The starting design was an 82-residue helical minibinder against the outer-membrane lipoprotein LolB from Legionellaceae. It could not be placed on the target in any reliable orientation. All structures and binding changes described here are computational predictions, not experimental observations.

Target sequence: MNNLTKLAIIPVCLLTACAPPRPAAELPENKVMPVEQRKEKTETISSWEIRGAMAAKSKSKGWSATMNWVQNGPNTYQIRLMGPLGGGTVLIDKKGSTITFQDGPKKITSHNADELLAQQTGIKLPVNNLYYWVRGLPAPGSVAAEHRDQYNHLTQLKQSGYTINFAKYTSVKGTDLPSMIHLQGNGVMVKVVIQNWTV

Starting design: MFKEFERAFPPGMEEEESEEFDLYMRFLEANHDYKQAKRSGRASAAELRRLKEERQRRYDKLTRRFPSEFLRAHLAGFFKGD

Modelled complex:
Amino acid sequence: MNNLTKLAIIPVCLLTACAPPRPAAELPENKVMPVEQRKEKTETISSWEIRGAMAAKSKSKGWSATMNWVQNGPNTYQIRLMGPLGGGTVLIDKKGSTITFQDGPKKITSHNADELLAQQTGIKLPVNNLYYWVRGLPAPGSVAAEHRDQYNHLTQLKQSGYTINFAKYTSVKGTDLPSMIHLQGNGVMVKVVIQNWTV
Amino acid sequence: MFKEFERAFPPGMEEEESEEFDLYMRFLEANHDYKQAKRSGRASAAELRRLKEERQRRYDKLTRRFPSEFLRAHLAGFFKGD
Repeated sequence: MNNLTKLAIIPVCLLTACAPPRPAAELPENKVMPVEQRKEKTETISSWEIRGAMAAKSKSKGWSATMNWVQNGPNTYQIRLMGPLGGGTVLIDKKGSTITFQDGPKKITSHNADELLAQQTGIKLPVNNLYYWVRGLPAPGSVAAEHRDQYNHLTQLKQSGYTINFAKYTSVKGTDLPSMIHLQGNGVMVKVVIQNWTV
Repeated sequence: MFKEFERAFPPGMEEEESEEFDLYMRFLEANHDYKQAKRSGRASAAELRRLKEERQRRYDKLTRRFPSEFLRAHLAGFFKGD
């Protein structure tokens, strides 16, 4: 028992090497602000790393995975899905207009992310909208409904035939971002738990 | 490899949501709540204990109802860093 305590006293100079900074899964700031101010503040975050878990299903298919999602501006991302039970790794990578799906040795390149994802996973999602939705923002285009809490966080969005519920928020460098999202519509249900944002 | 992901889940959304999927997501919610409270630095020791016990209860319910080495291996990753 006490041997671990002796190791825990090892010098401060190891803070970044031996004890990496713990990801902040903080309570939301919950500052009241006008809707447009909240949107503008959120929109300044256009690059991130998300770590978490997701579960998705459609009529005939379902799966769960741990997820690492790195975004570098609106048109560049890498999403890594790691199977829970030795299922391996799926990589979805976008650079400009080119989308690559990789599942082990299988690699497929396309210019249509929604079609590629649907073909490979059976899950129909508007991939370009996820850039906005994951941050608690409406995507460009028509919005059928918006609901907000007393702090003007988006709590429910109906857009493009989907209903997105932003069930929980967390503070990320003073900006409240979603940490639990339930998406459903067009024959698809997706639940996401974001364990960490790095911005 | 993606075929193995497909077998981790029950049938489609037009039918009643499967109990396994529901219990799994309830566990994920409890894990999120515990980790968020722990990392915030603002939760009392009693609140942290309550949330950790809730996560354990949901883990137990899930793994007792659906005993699977595959499921247990998947869930073990969420306890790393406790």

Each variant was made from, and compared with, the best design up to that point, called the template.

## Variant 1: E17R

E17R, in binder helix 2, was predicted to strengthen binding and became the template. The binder now had a defined position, although Arg17 itself made no persistent contact with the target. Reversing the charge may have improved the electrostatics, but the contacts did not explain the gain.

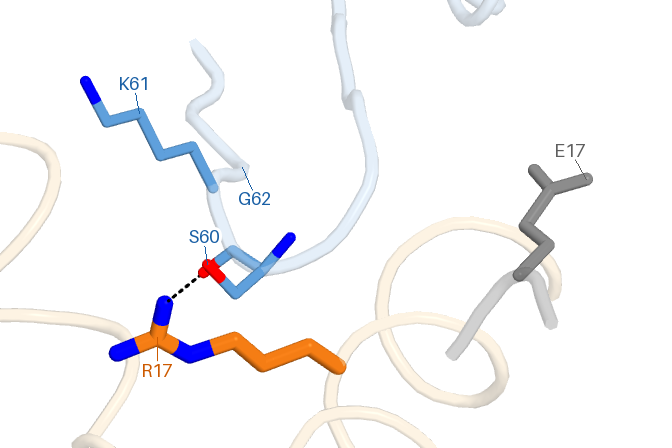
E17R near target Ser60, Lys61 and Gly62, with the old binder overlaid on the new pose, the old side chain gray, the new one orange and target residues blue. Here and below, any dashes link polar atoms that lie close in one sampled model; a bond that most other predictions lack is treated as absent in the text.

## Variant 2: F70K

Computed binding went down with F70K in helix 4. Phe70 had rested against target Pro84, whereas lysine found no lasting partner. The binder shifted: its Phe21 moved from target Ala55 to Pro84, and its Lys35 and Gln36 stopped packing against target Ala24 and Glu26, respectively. A charged side chain probably suited the nonpolar proline ring poorly.

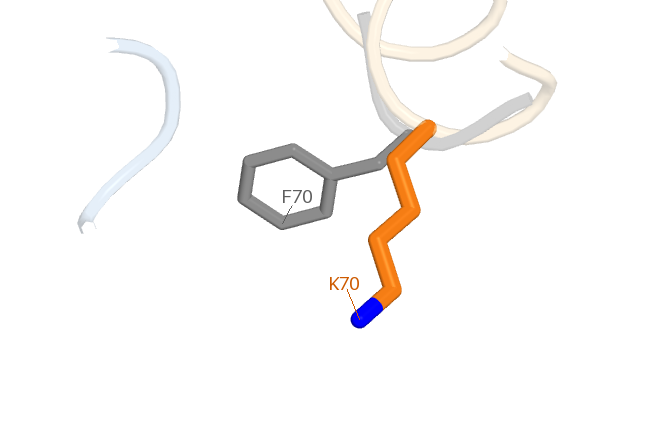
F70K, with the old binder overlaid on the new pose and no target residue near enough to draw.

## Variant 3: Q36L

The predicted effect of Q36L in helix 2 was strongly negative. Gln36 had hydrogen-bonded to the target backbone at Glu26 and Tyr169 while lying against Glu26 and Leu27. With leucine, the binder could no longer be placed reliably. Leucine is similar in size but lacks the side-chain amide, suggesting that those hydrogen bonds anchored the helix.

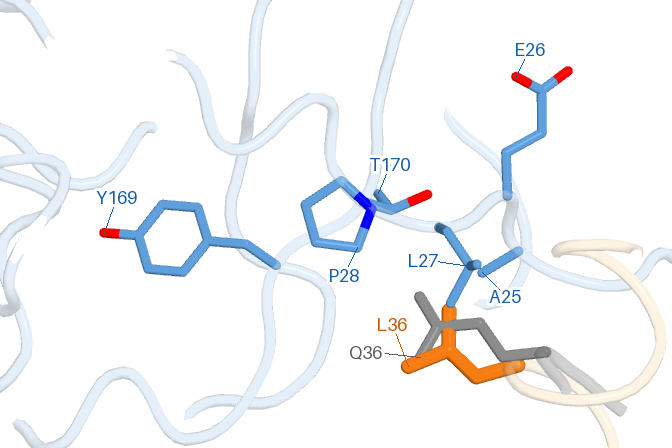
Q36L overlaid on the earlier pose, beside target Glu26, Leu27 and Tyr169.

## Variant 4: L28A

L28A, also in helix 2, came out far ahead in the prediction and was carried forward. Leu28 had packed against target Ala53 and Val193, which alanine only grazed. Elsewhere, binder Arg17, Leu71 and Phe78 gained contacts with target Gly62, Pro84 and Ala53, respectively, while contacts with target Arg22 and Ala24 were lost. The smaller side chain may have let the helix settle better against the target's strands.

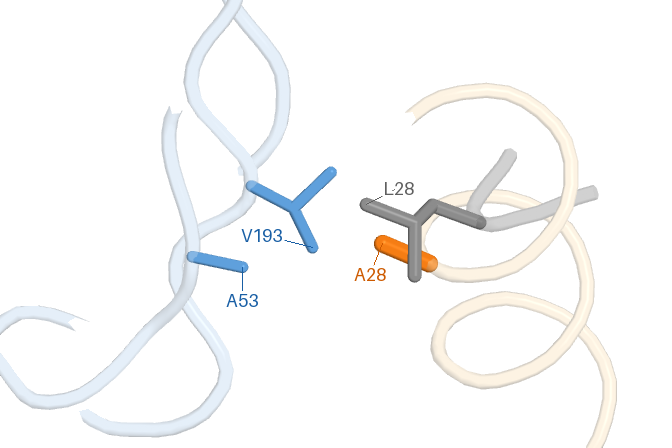
L28A opposite target Ala53 and Val193.

## Variant 5: Q36R

On the E17R/L28A template, Q36R was predicted to weaken binding greatly. Glutamine had again bridged the backbones of target Glu26 and Tyr169, and the arginine variant had no dependable orientation. Arginine can donate hydrogen bonds, but it is longer, charged and lacks the amide's acceptor oxygen, so it probably could not reproduce that bridge.

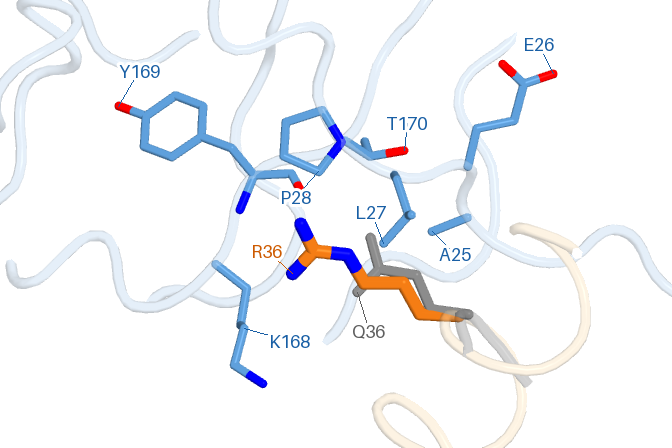
Q36R overlaid on the earlier pose, near target Glu26, Leu27, Lys168 and Tyr169.

## Variant 6: H32Y

H32Y in helix 2 left computed binding about the same and was not kept. Like histidine, tyrosine hydrogen-bonded to target Ser179 and lay against Lys168, Ser179, Met180 and Val193, and it also reached Gln195. However, binder Gln36 lost its packing with target Glu26 and its hydrogen bond to Tyr169, which may have offset the added contact.

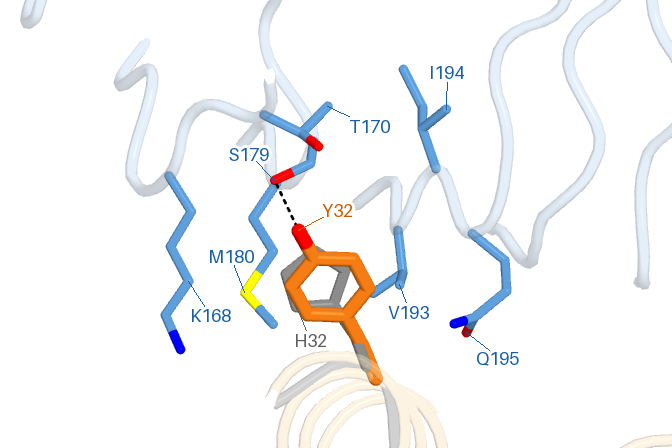
H32Y among target Lys168, Ser179, Met180, Val193 and Gln195.

## Variant 7: E29V

E29V in helix 2 came out behind in the prediction. Glu29 had hydrogen-bonded to target His182 and lain along Met180 and Val193. The variant adopted a different pose, with valine against target Gly52, Ala53 and Gln195. Glutamate's reach and polar tip probably helped hold the helix in register, which a short hydrophobic side chain could not do.

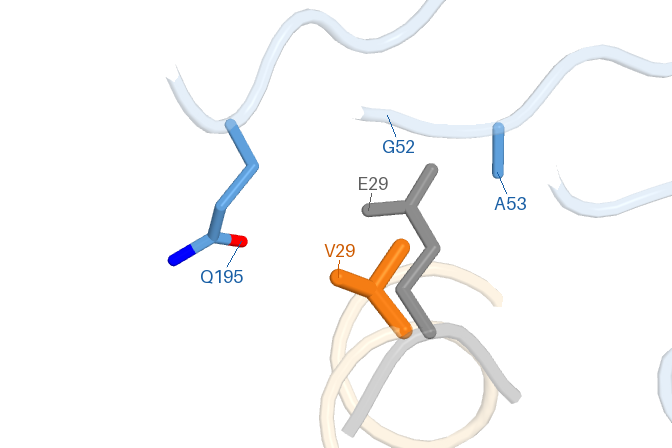
E29V near target Gly52, Ala53 and Gln195, with the old binder overlaid on the new pose.

## Variant 8: Q36Y

With Q36Y, computed binding went down sharply. Tyrosine kept a hydrogen bond to the backbone of target Tyr169, but lost the one to Glu26 and the packing against Glu26 and Leu27, and the binder shifted. Together with the leucine and arginine variants, this suggested that the site needed a compact amide engaging both target segments at once.

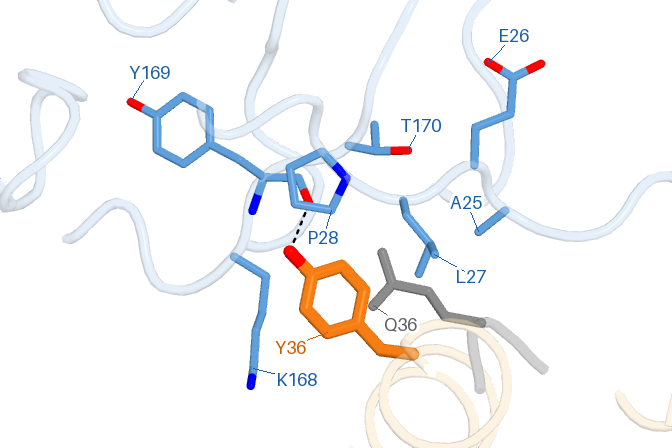
Q36Y beside target Glu26, Leu27 and Tyr169.

## Variant 9: E6L

The predicted effect of E6L in helix 1 was roughly neutral, and the template stayed unchanged. Glu6 had formed a salt bridge with target Lys61, whereas leucine leaned on target Trp63. Binder Tyr24 gained hydrogen bonds to target Ala65 and Thr66, but binder His74 and Phe78 lost their packing against Thr66, as did binder Arg17 against target Gly62. These exchanges appeared to cancel.

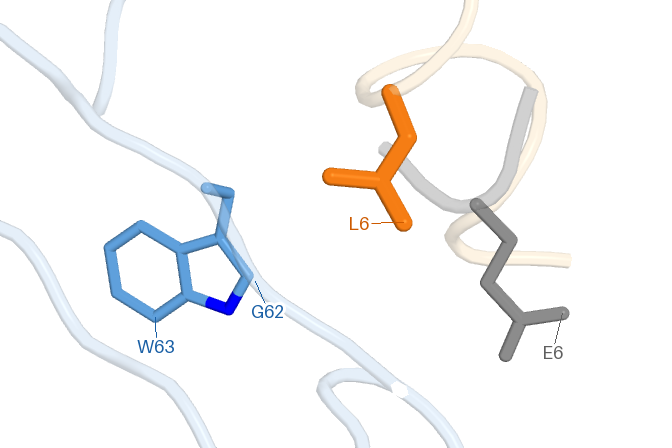
E6L near target Gly62 and Trp63, with the old binder overlaid on the new pose.

## Variant 10: F21I

Computed binding went up sharply with F21I in helix 2, making E17R/F21I/L28A the template. Phenylalanine had contacted target Ala55 and Lys57, while isoleucine sat against Gly62 and Trp63. Binder Met1 also gained contacts with target Trp63, Ala65 and Leu81. Replacing the bulky ring with an aliphatic side chain may have improved the local fit and let the binder's N-terminus reach this hydrophobic patch.

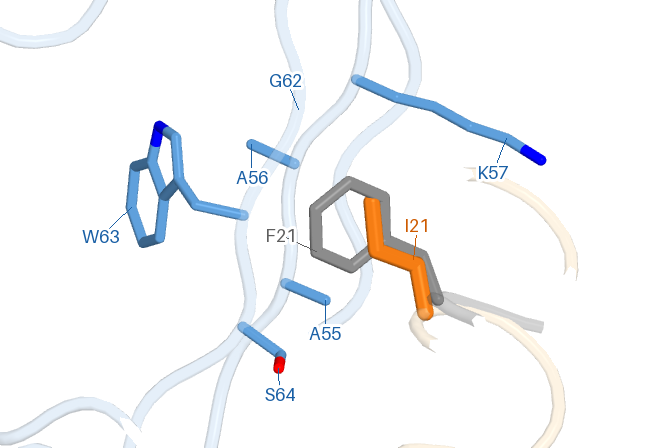
F21I among target Ala55, Lys57, Gly62 and Trp63.

## Variant 11: F70W

F70W was predicted to weaken binding. In this template Phe70 lay against target Leu85 and Gly86, and tryptophan did the same. Binder Phe5 gained target Val90, but binder Met1 lost target Trp63, Ala65 and Leu81. The larger ring found no new partner and may have disturbed the seating of the N-terminus.

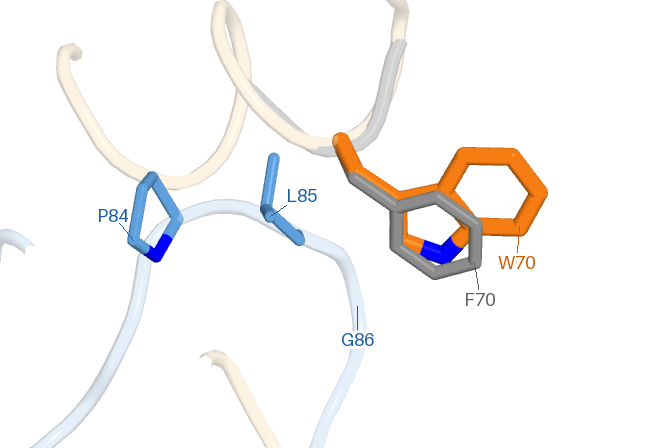
F70W beside target Pro84, Leu85 and Gly86.

## Variant 12: H32Y

Retested on the template carrying Ile21, H32Y again came out about level in the prediction and was not adopted. Tyrosine preserved the hydrogen bond to target Ser179 and extended histidine's packing to Lys168, Ile194 and Gln195. Binder Arg42 gained target Leu27, while binder Lys35 lost target Gln195. The ring's broader footprint thus brought no clear predicted benefit on either template.

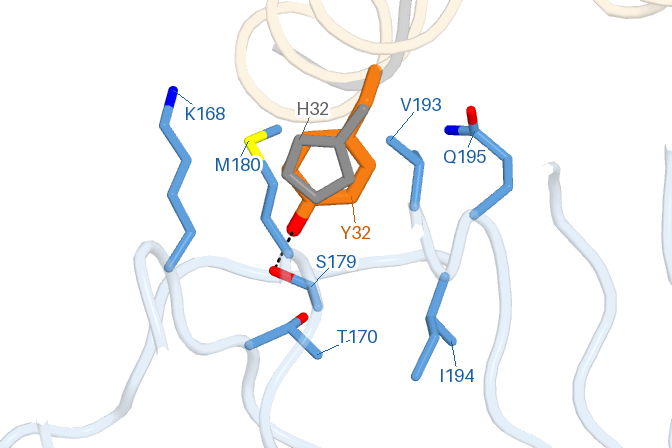
H32Y with target Lys168, Ser179, Met180, Ile194 and Gln195.

## Variant 13: E20K

Computed binding changed little with E20K in helix 2, so glutamate was retained. Glu20 had hydrogen-bonded to target Ser64, whereas lysine merely brushed Leu85. The backbone hydrogen bond between binder Leu71 and target Pro84 also disappeared. The contacts did not show why these losses were tolerated.

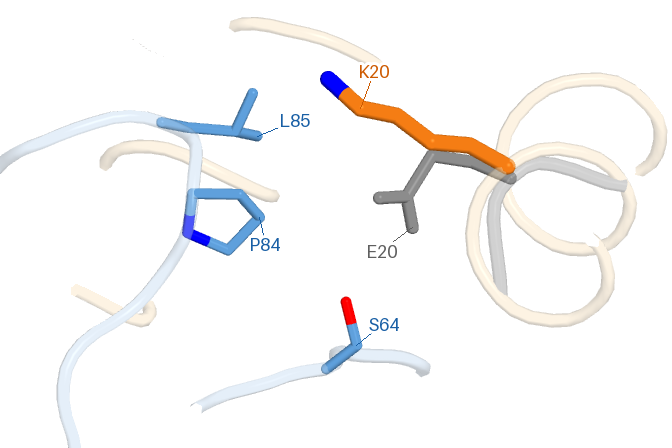
E20K near target Ser64, Pro84 and Leu85.

## Variant 14: F2E

F2E in helix 1 had a negative predicted effect. Phe2 had nestled among target Trp63, Val90, Phe101 and Thr121, but glutamate held no stable contact. The binder shifted, and its Met1 lost target Trp63, Ala65 and Leu81, although its Arg42 gained target Leu27. Burying a carboxylate in this largely hydrophobic patch was probably too costly.

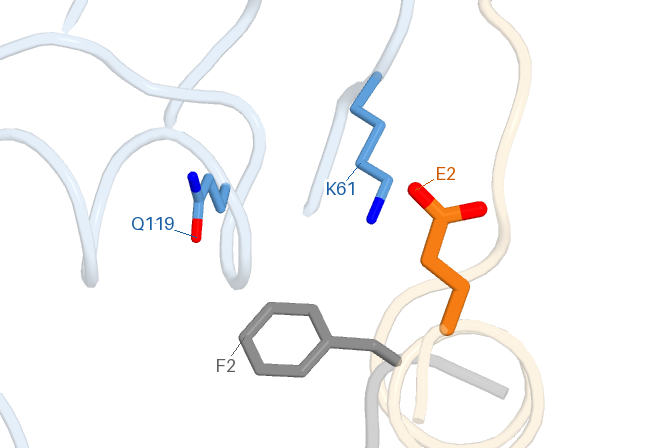
F2E near target Lys61 and Gln119, with the old binder overlaid on the new pose.

## Variant 15: I21M

I21M was predicted to bind about as well as the template and was not carried forward. Methionine kept isoleucine's contacts with target Gly62 and Trp63 and added Ala55, Ala56 and Lys57. Binder Ala28 and His32 also gained target Val193 and Gln195, respectively. Reaching Gly62 and Trp63, which both aliphatic residues did and phenylalanine did not, may have mattered more than the extent of contact.

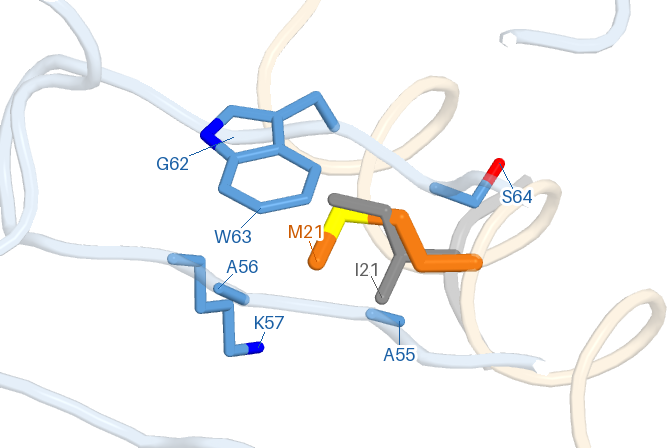
I21M among target Ala55, Ala56, Lys57, Gly62 and Trp63.

## Variant 16: L71V

In the prediction, L71V in helix 4 came out behind. The backbone of Leu71 had hydrogen-bonded to that of target Pro84, whereas valine made no sustained contact. Among other rearrangements, binder Glu4 lost target Leu85 and Gly86, while binder Ala73 gained Leu85. Valine branches close to the backbone and is less favorable in helices, so it may have altered how helix 4 met this loop.

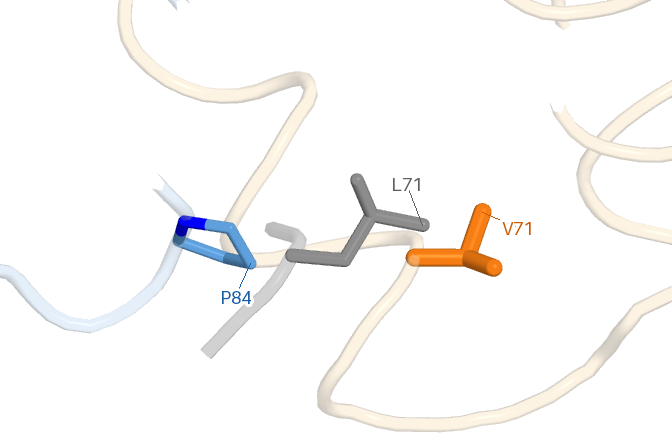
L71V beside target Pro84.

## The final design

The best design was E17R/F21I/L28A. It had a confidently modelled interface and came out far ahead of the starting design in predicted binding.

Final design: MFKEFERAFPPGMEEERSEEIDLYMRFAEANHDYKQAKRSGRASAAELRRLKEERQRRYDKLTRRFPSEFLRAHLAGFFKGD

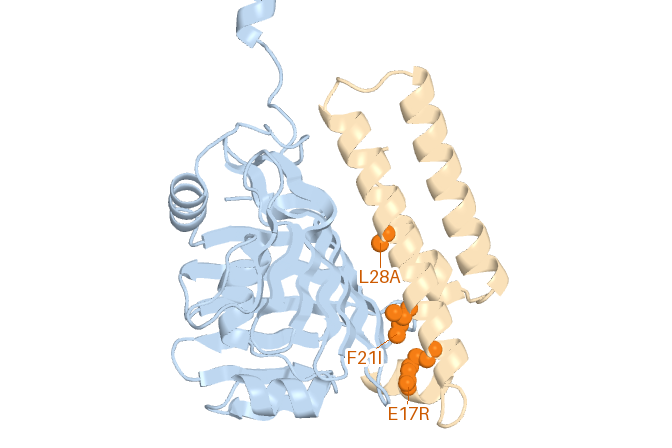
The final complex, with the target pale blue, the binder pale orange and the side chains changed by E17R/F21I/L28A as orange spheres.

## What the predictions favored

The predictions favored a binder that laid helix 2 across the target's strands and secured it with well-placed polar groups. Binder Gln36, bridging the target backbone at Glu26 and Tyr169, was the most sensitive position tested, and binder Glu29, bonded to target His182, was preferred to valine. Either histidine or tyrosine at binder position 32 could engage target Ser179. Binder Met25 packed against the strands, and binder Asp22 and Asp33 formed salt bridges with target Lys57 and Lys168, although these were not varied.

Less bulk was favored at two helix 2 sites: alanine at position 28, opposite target Ala53 and Val193, and isoleucine or methionine at position 21, against target Gly62 and Trp63. Arginine was preferred to glutamate at binder position 17, while positions 6 and 20 tolerated the mutations tried. On the other helices, the predictions favored binder Phe2 in the hydrophobic patch around target Trp63 and Val90, and binder Phe70 and Leu71 along the target loop from Pro84 to Gly86.

The choices to avoid, according to the predictions, were replacing the amide at binder position 36, placing charge at 2 or 70, using valine at 29 or 71, and putting oversized side chains at 21, 28 or 70.